# Substitutions in a minibinder against 4-oxalocrotonate tautomerase

The binder covered one face of a helix, the loop after it and the start of the next helix on 4-oxalocrotonate tautomerase from Oceanospirillaceae. This surface had a nonpolar middle, with charged side chains at either end.

Target: MPVVMFELPDTEAVRAGRRELTTRACVLFAEVLEAPVERIRAYVRRYDLEDAAAGGVWMADGGPDGPFYQFFVLGDRPASHVQALHRGFTDLLVDVLGYAPGSIRGVCSRINPADWGIAGVTADIARKSEQAARAGQN

Starting binder, 85 residues: SDDYLFSREERRRAEDEVLDLLVEFVRREYGVELTREDFERDPRFVEQLVELYLVARDLQRRGYKFRRFYDRLYESYYRMWLRRQ

Predicted complex (target, then binder):
Amino acid sequence: MPVVMFELPDTEAVRAGRRELTTRACVLFAEVLEAPVERIRAYVRRYDLEDAAAGGVWMADGGPDGPFYQFFVLGDRPASHVQALHRGFTDLLVDVLGYAPGSIRGVCSRINPADWGIAGVTADIARKSEQAARAGQN
Amino acid sequence: SDDYLFSREERRRAEDEVLDLLVEFVRREYGVELTREDFERDPRFVEQLVELYLVARDLQRRGYKFRRFYDRLYESYYRMWLRRQ
């Protein structure tokens, strides 16, 4: 269901802050989407400074920080939810890891339920099965 | 074990608070009478619930607005607990 990935340099600060960042991201995501928190996944992917550049400068050579996030939501979410998530994830990166707000970039990907897999079944099919089970009660 | 986001004292106080809230939620919404001890048999469950509760409380102190997050949390954890019985 909802997923956020933080692409961050493999630094001491990131290693120290990753638990706080991911757990706060789950709570924030669940609140904005009004979704159960167990449906949320938050990840930190740490890249080696020798594998990244920002502004054309190698990070191992002192290039600027390049914190980046990507989050996925089902496609029918209102723009206000997406805007709140962009603001919220940016604020978390600032608050937890101390990045300058202007250095942070992120994207939202809206996903068709037919393309989102849950336990090996697409989300559109899982929604239909859930509706059928409720209707079968009456 | 000392890898928690919150101090031992904070966690201990929050444990009392959130387990009472969970017990009350279950009674109110499902009509089931449980006690803290029912949940405490699974200390990992309690640990995880307490951390999420505290994270949410801390975000609220920082100005985030929560509407129904806590009720969803209690329902999620009650359903998870039931599956483990």

The target's V27, L28, A30 and V37 formed the middle, flanked by R19, E20 and R24 on one side and E31, E34 and E38 on the other. The binder met them with its N-terminal loop, its third and fourth helices and their connecting loop.

All structures and binding outcomes here were computed, and none was measured. Each mutant was compared with the parent, the best design up to that point.

## R to A at position 62, F to R at 69, R to K at 72

On the binder's third helix, R62 lay near the target's like-charged R24. On the fourth, F69 rested against target V27, A30 and V37, while R72 contacted E34 and A35 and hydrogen-bonded to the E34 backbone. For this mutant, we'd expect binding to be far weaker than the parent's. No reliable complex emerged, possibly because a charge had replaced a ring on nonpolar surface.

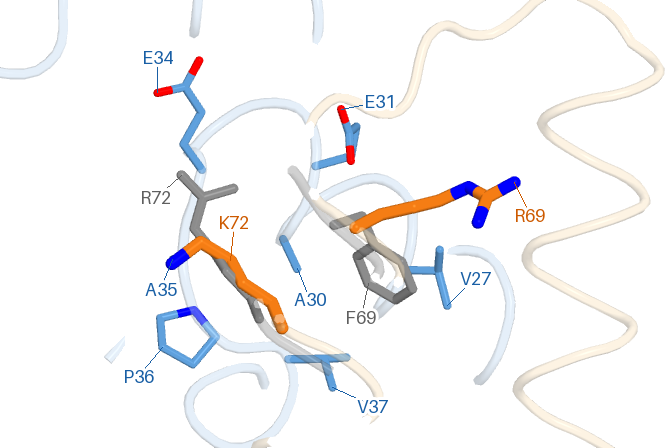
R to K at 72 and F to R at 69 near target V27, E34 and V37, with old side chains gray, new ones orange and target residues blue. These views use one predicted model apiece and draw its polar contacts as dashes; only those that persist from model to model count as bonds in the text.

## Y to I at position 64, F to R at 69, R to Y at 72

The binder's Y64, in the connecting loop, leaned on target L28, while F69 covered the nonpolar middle and R72 met the E34 backbone. The mutant was predicted to lose much of its affinity. Its placement was uncertain, and losing the ring at 69 was again a plausible cause.

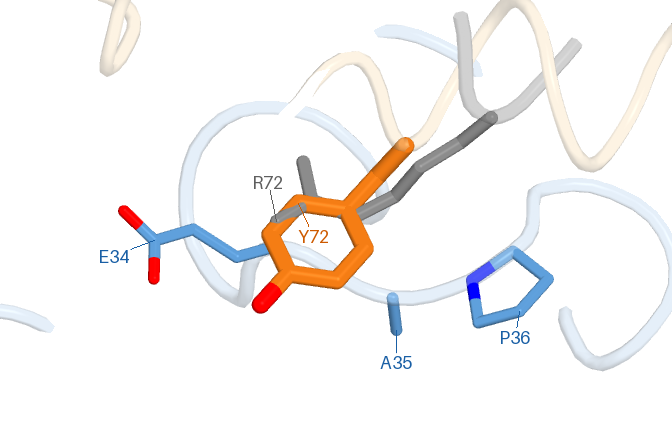
R to Y at 72 beside target E34, A35 and P36.

## L to S at position 59, R to N at 67, F to W at 69

The binder's L59, on the third helix, shared target V27 with F69. Its R67 made a backbone hydrogen bond with target E31 and a salt bridge with E34. As modelled, this mutant would bind far more weakly than the parent. It found no dependable position. Serine offers little nonpolar surface, asparagine has no charge, and tryptophan may have been too bulky.

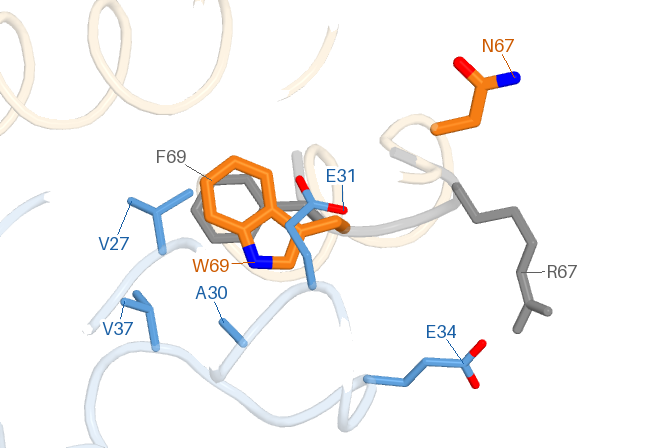
F to W at 69 and R to N at 67 near target V27, E31 and E34.

## V to A at position 55, F to W at 66, F to W at 69

The binder's V55 sat against target T23, R24 and V27, its loop residue F66 against V27 and E31, and F69 against V27, A30 and V37. After these substitutions, the binder was expected to bind far more loosely. No trustworthy arrangement was found; shrinking one side chain and enlarging two may have spoiled the fit around V27.

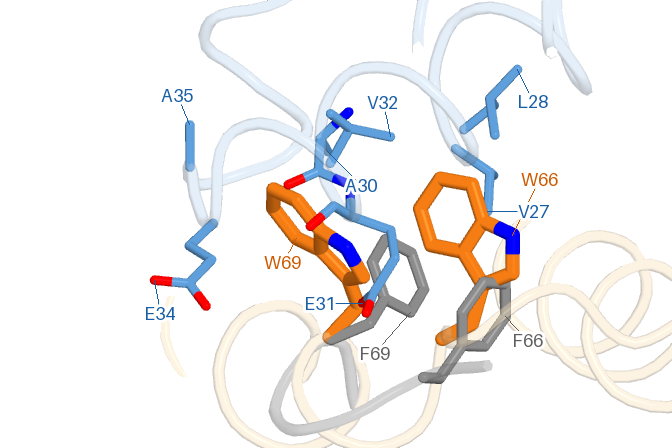
F to W at 69 and 66, overlaid on the parent's pose, near target V27, A30 and E31.

## L to F at position 5, V to K at 55, K to I at 65

The binder's N-terminal L5 lay on target R19 and E20, V55 met T23, R24 and V27, and K65 grazed E31. Together, the substitutions strongly disfavored predicted binding. The complex was unresolved, perhaps because lysine brought positive charge into a packed site beside target R24.

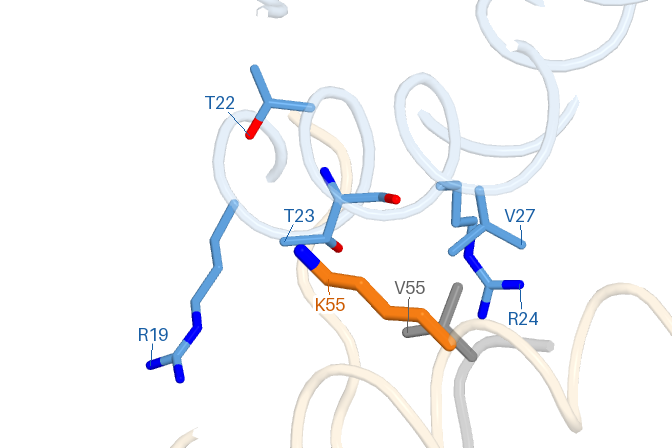
V to K at 55, overlaid on the parent's pose, near target T23, R24 and V27.

## Y to Q at position 64, K to I at 65, F to W at 66

In the binder's connecting loop, Y64 touched target L28, K65 brushed E31, and F66 met V27 and E31. We'd expect this mutant's binding to be far weaker than the parent's. It could not be placed with confidence, leaving no contacts to explain the loss.

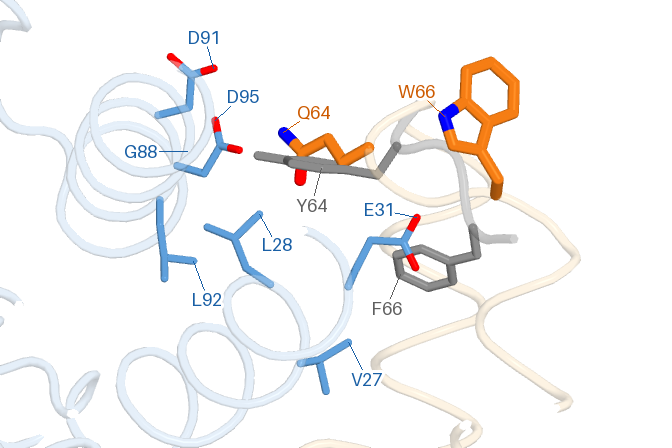
Y to Q at 64 and F to W at 66 near target V27, L28 and E31.

## L to I at position 5, L to F at 59, K to D at 65

The binder's L5 contacted target R19 and E20, L59 reached only V27, and K65 skimmed E31. The mutant was predicted to gain substantial affinity, and it became the parent.

The binder's F59 spread across target R24, V27, L28 and L92, while I5 lay against E20 and T23, and D65 stayed peripheral. Elsewhere, binder E51 gained packing on target T23, and R67 lost its hydrogen bond to E31. The ring's wider nonpolar coverage offered a likely explanation, although no mutant isolated it.

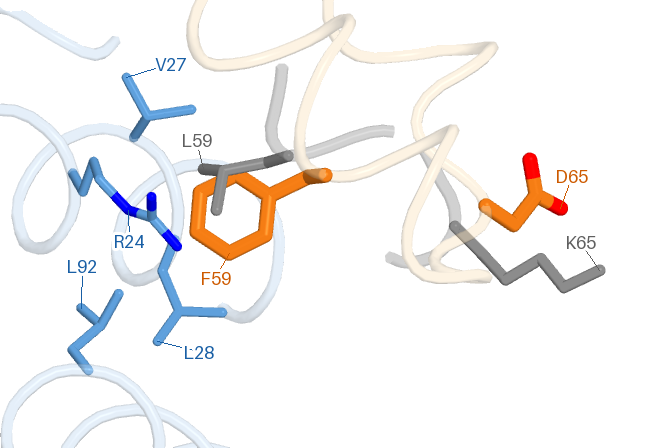
L to F at 59 and K to D at 65, with target R24, V27, L28 and L92.

## I to F at position 5, E to A at 51, V to Q at 55

The binder's I5 touched target E20 and T23. On its third helix, E51 formed a salt bridge with target R19 and lay against T23, while V55 met R24 and V27. This mutant was predicted to show much weaker binding than the parent. No clear pose emerged. Removing the acid and making position 55 polar could each have hurt.

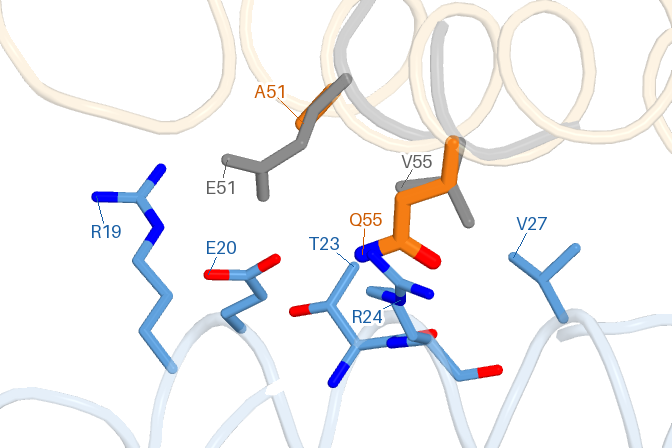
V to Q at 55 and E to A at 51, overlaid on the parent's pose, near target R19, T23 and V27.

## D to E at position 3, Y to R at 64, F to M at 66

In this parent, binder D3 only grazed target R19, and Y64 only brushed L28, G88 and D91. The binder's F66 rested on target V27 and E31. After these substitutions, the binder was predicted to bind tighter, and all three were carried into the new parent.

The binder's R64 lay along target E31 and formed a salt bridge with it, M66 kept the E31 contact, and E3 remained marginal. Binder R68 gained a bridge to target E34, while R72 lost one to E31. Trading a lightly used ring for a positive charge plausibly suited this acidic edge.

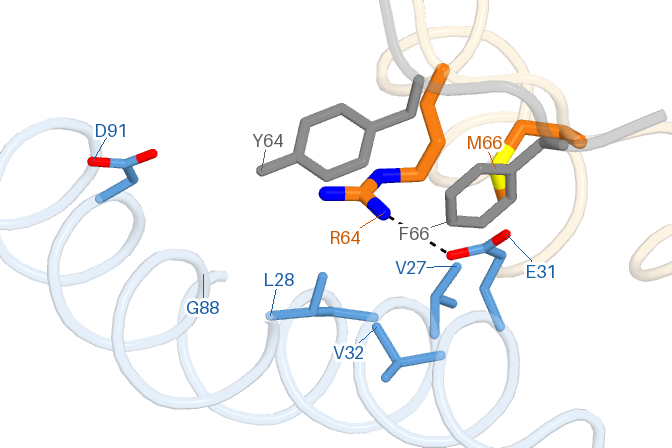
Y to R at 64 and F to M at 66 near target V27, L28 and E31.

## D to E at position 58, F to Y at 59, R to D at 72

The binder's D58 paired with target R24, F59 covered R24, V27 and L28, and R72 lay on E34 and A35. These substitutions strongly disfavored binding in the prediction. Binder E58 held no stable contact, Y59 hydrogen-bonded to the target's R24 backbone while still covering V27 and L28, and D72 shifted to P36. The lost salt bridge and an acid near the target's acidic edge probably outweighed the new bond.

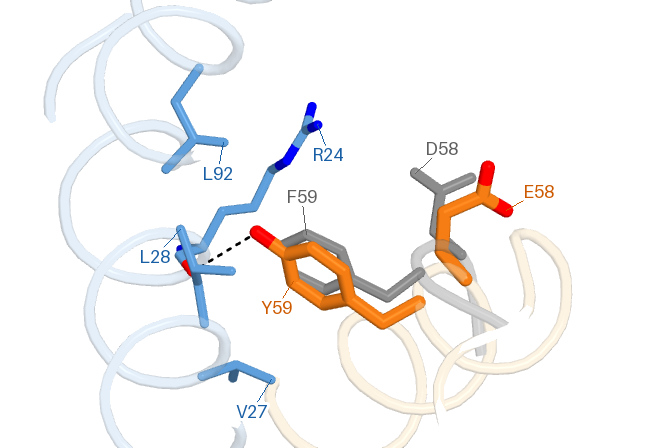
F to Y at 59 and D to E at 58 near target R24, V27 and L28.

## I to L at position 5, L to A at 52, L to V at 73

The binder's I5 now spanned target R19, E20 and T23. Its L52 lightly touched T23, V27 and V37, and L73 brushed V37. For this mutant, the expected binding was far weaker than the parent's. Its docking was uncertain. The two leucines may have supported the binder's own helices, since their slight target contacts explained little.

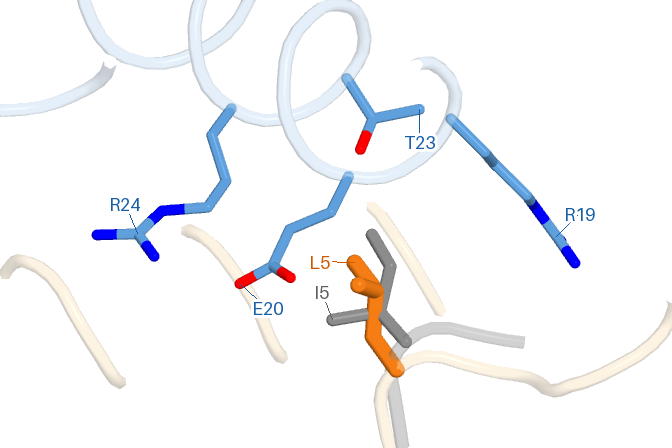
I to L at 5 beside target R19, E20 and T23.

## E to L at position 3, E to Q at 51, M to Q at 66

The binder's E3 skimmed target R19, E51 paired with R19 and touched T23, and M66 lay on E31. The mutant was predicted to suffer a large loss of affinity. No credible complex formed. Glutamine resembles glutamate in shape but cannot make a salt bridge, suggesting that charge mattered at 51.

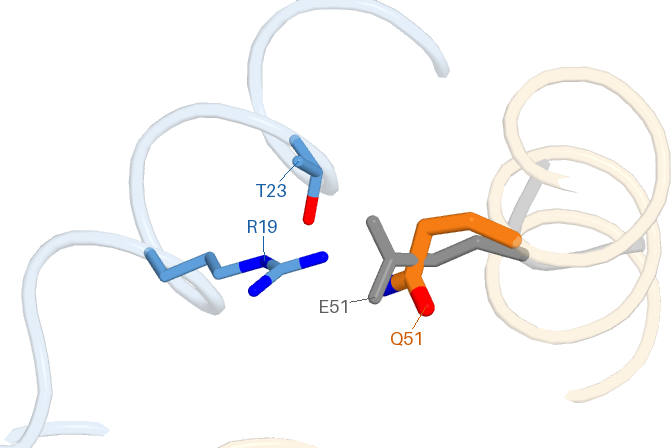
E to Q at 51 beside target R19 and T23.

## I to L at position 5, E to Y at 51, R to Y at 64

The binder's I5 covered target R19, E20 and T23, while E51 and R64 formed salt bridges with R19 and E31, respectively. As modelled, this mutant would bind much more weakly than the parent. Binder L5 retained only target E20, Y51 hydrogen-bonded to T23, and Y64 settled on L28. Binder R72 picked up target E31 and the A35 backbone, apparently too little to replace both bridges.

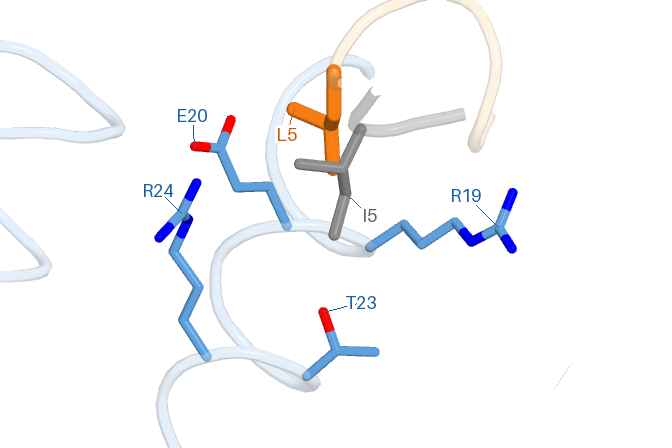
I to L at 5 with target R19, E20, T23 and R24.

## I to L at position 5, E to Y at 15, R to Y at 64

The binder's E15, on its first helix, had no lasting target contact, whereas I5 met R19, E20 and T23, and R64 paired with E31. After these substitutions, the binder was expected to bind far more loosely. Binder L5 kept isoleucine's partners, Y15 made no lasting contact, and Y64 moved to target L28. Losing arginine at 64 was a likely contributor, although binder R72 took up E31 and packing from Y4 and E51 was also lost.

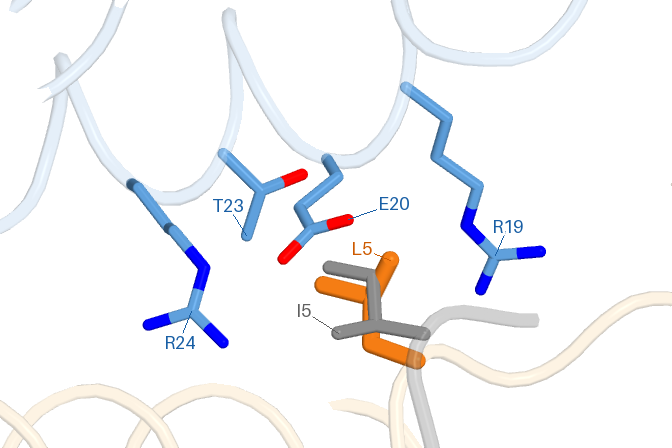
I to L at 5 next to target R19, E20 and T23.

## I to L at position 5, E to L at 51, V to I at 55

The binder's I5 and E51 both engaged target R19 and T23, with I5 also on E20, and V55 met R24 and V27. The substitutions disfavored predicted binding, though not drastically. Binder I55 added target T23, but L5 kept only E20 and L51 hardly reached T23. The extra packing probably could not compensate for letting go of R19.

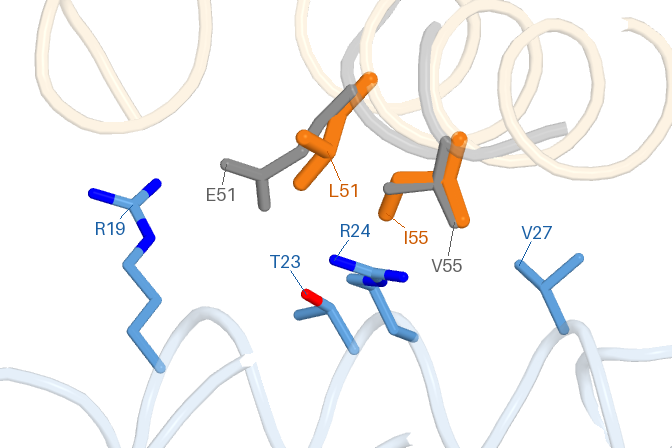
V to I at 55 and E to L at 51 near target R19, T23 and V27.

## I to L at position 5, E to L at 51, D to N at 65

The binder's I5 and E51 held the target's surface around R19, and D65 brushed E31. We'd expect binding to be far weaker than the parent's. Binder L5 touched only target E20, L51 rested on T23, and N65 stayed marginal. The missing R19 salt bridge was again a likely cost, but the contacts did not explain the larger drop.

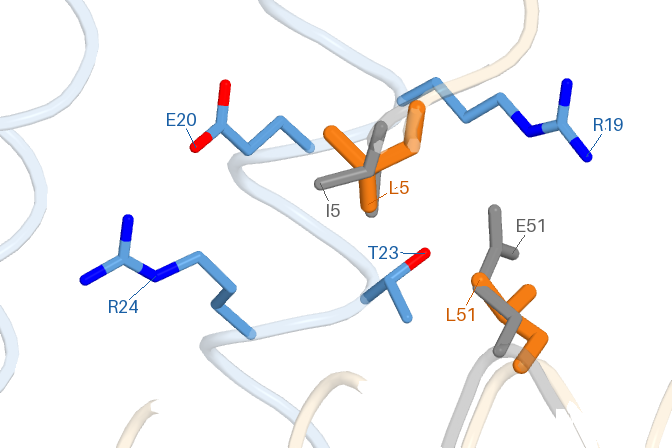
I to L at 5 and E to L at 51 near target R19, E20 and T23.

## V to K at position 55, F to Y at 59, S to Y at 76

The binder's V55 and F59 shared target R24 and V27, F59 also reached L28, and S76 hydrogen-bonded to E38. The mutant was predicted to lose a great deal of affinity. It had no convincing pose. Added polarity over the nonpolar middle, or a bulky ring at 76, may have been responsible.

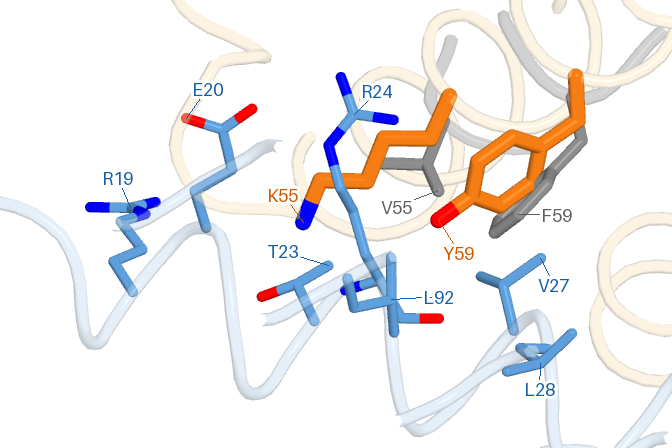
F to Y at 59 and V to K at 55, overlaid on the parent's pose, near target R24, V27 and L28.

## The best design and what the target favored

The best design combined L to I at position 5, L to F at 59 and K to D at 65 with D to E at 3, Y to R at 64 and F to M at 66. Its interface was modelled with confidence, and its predicted binding was far stronger than the starting binder's.

Final binder: SDEYIFSREERRRAEDEVLDLLVEFVRREYGVELTREDFERDPRFVEQLVELYLVARDFQRRGRDMRRFYDRLYESYYRMWLRRQ

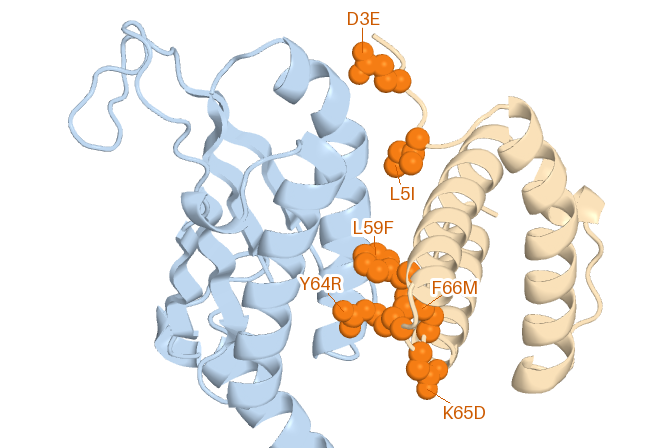
The final complex, with the target pale blue, the binder pale orange and side chains that differ from the start as orange spheres.

Because substitutions always came in groups, preferences at single positions remained inferences. The predictions favored nonpolar side chains around target V27: a compact valine at binder position 55 and phenylalanines at 59 and 69. Isoleucine at binder position 5 covered target R19, E20 and T23, and methionine at 66 lay on E31.

Around that middle, they favored complementary charges. The binder's acidic E51 and D58 paired with target R19 and R24, and its R62, R64 and R68 with target D95, E31 and E34. Binder R72 lay along the target's loop, and the small, polar S76 hydrogen-bonded to E38.

The predictions argued against removing the acid at binder position 51, putting polar or charged side chains at 55, 59 or 69, using tryptophan at 66 or 69, and giving up arginine at 64 or isoleucine at 5 once they were in place.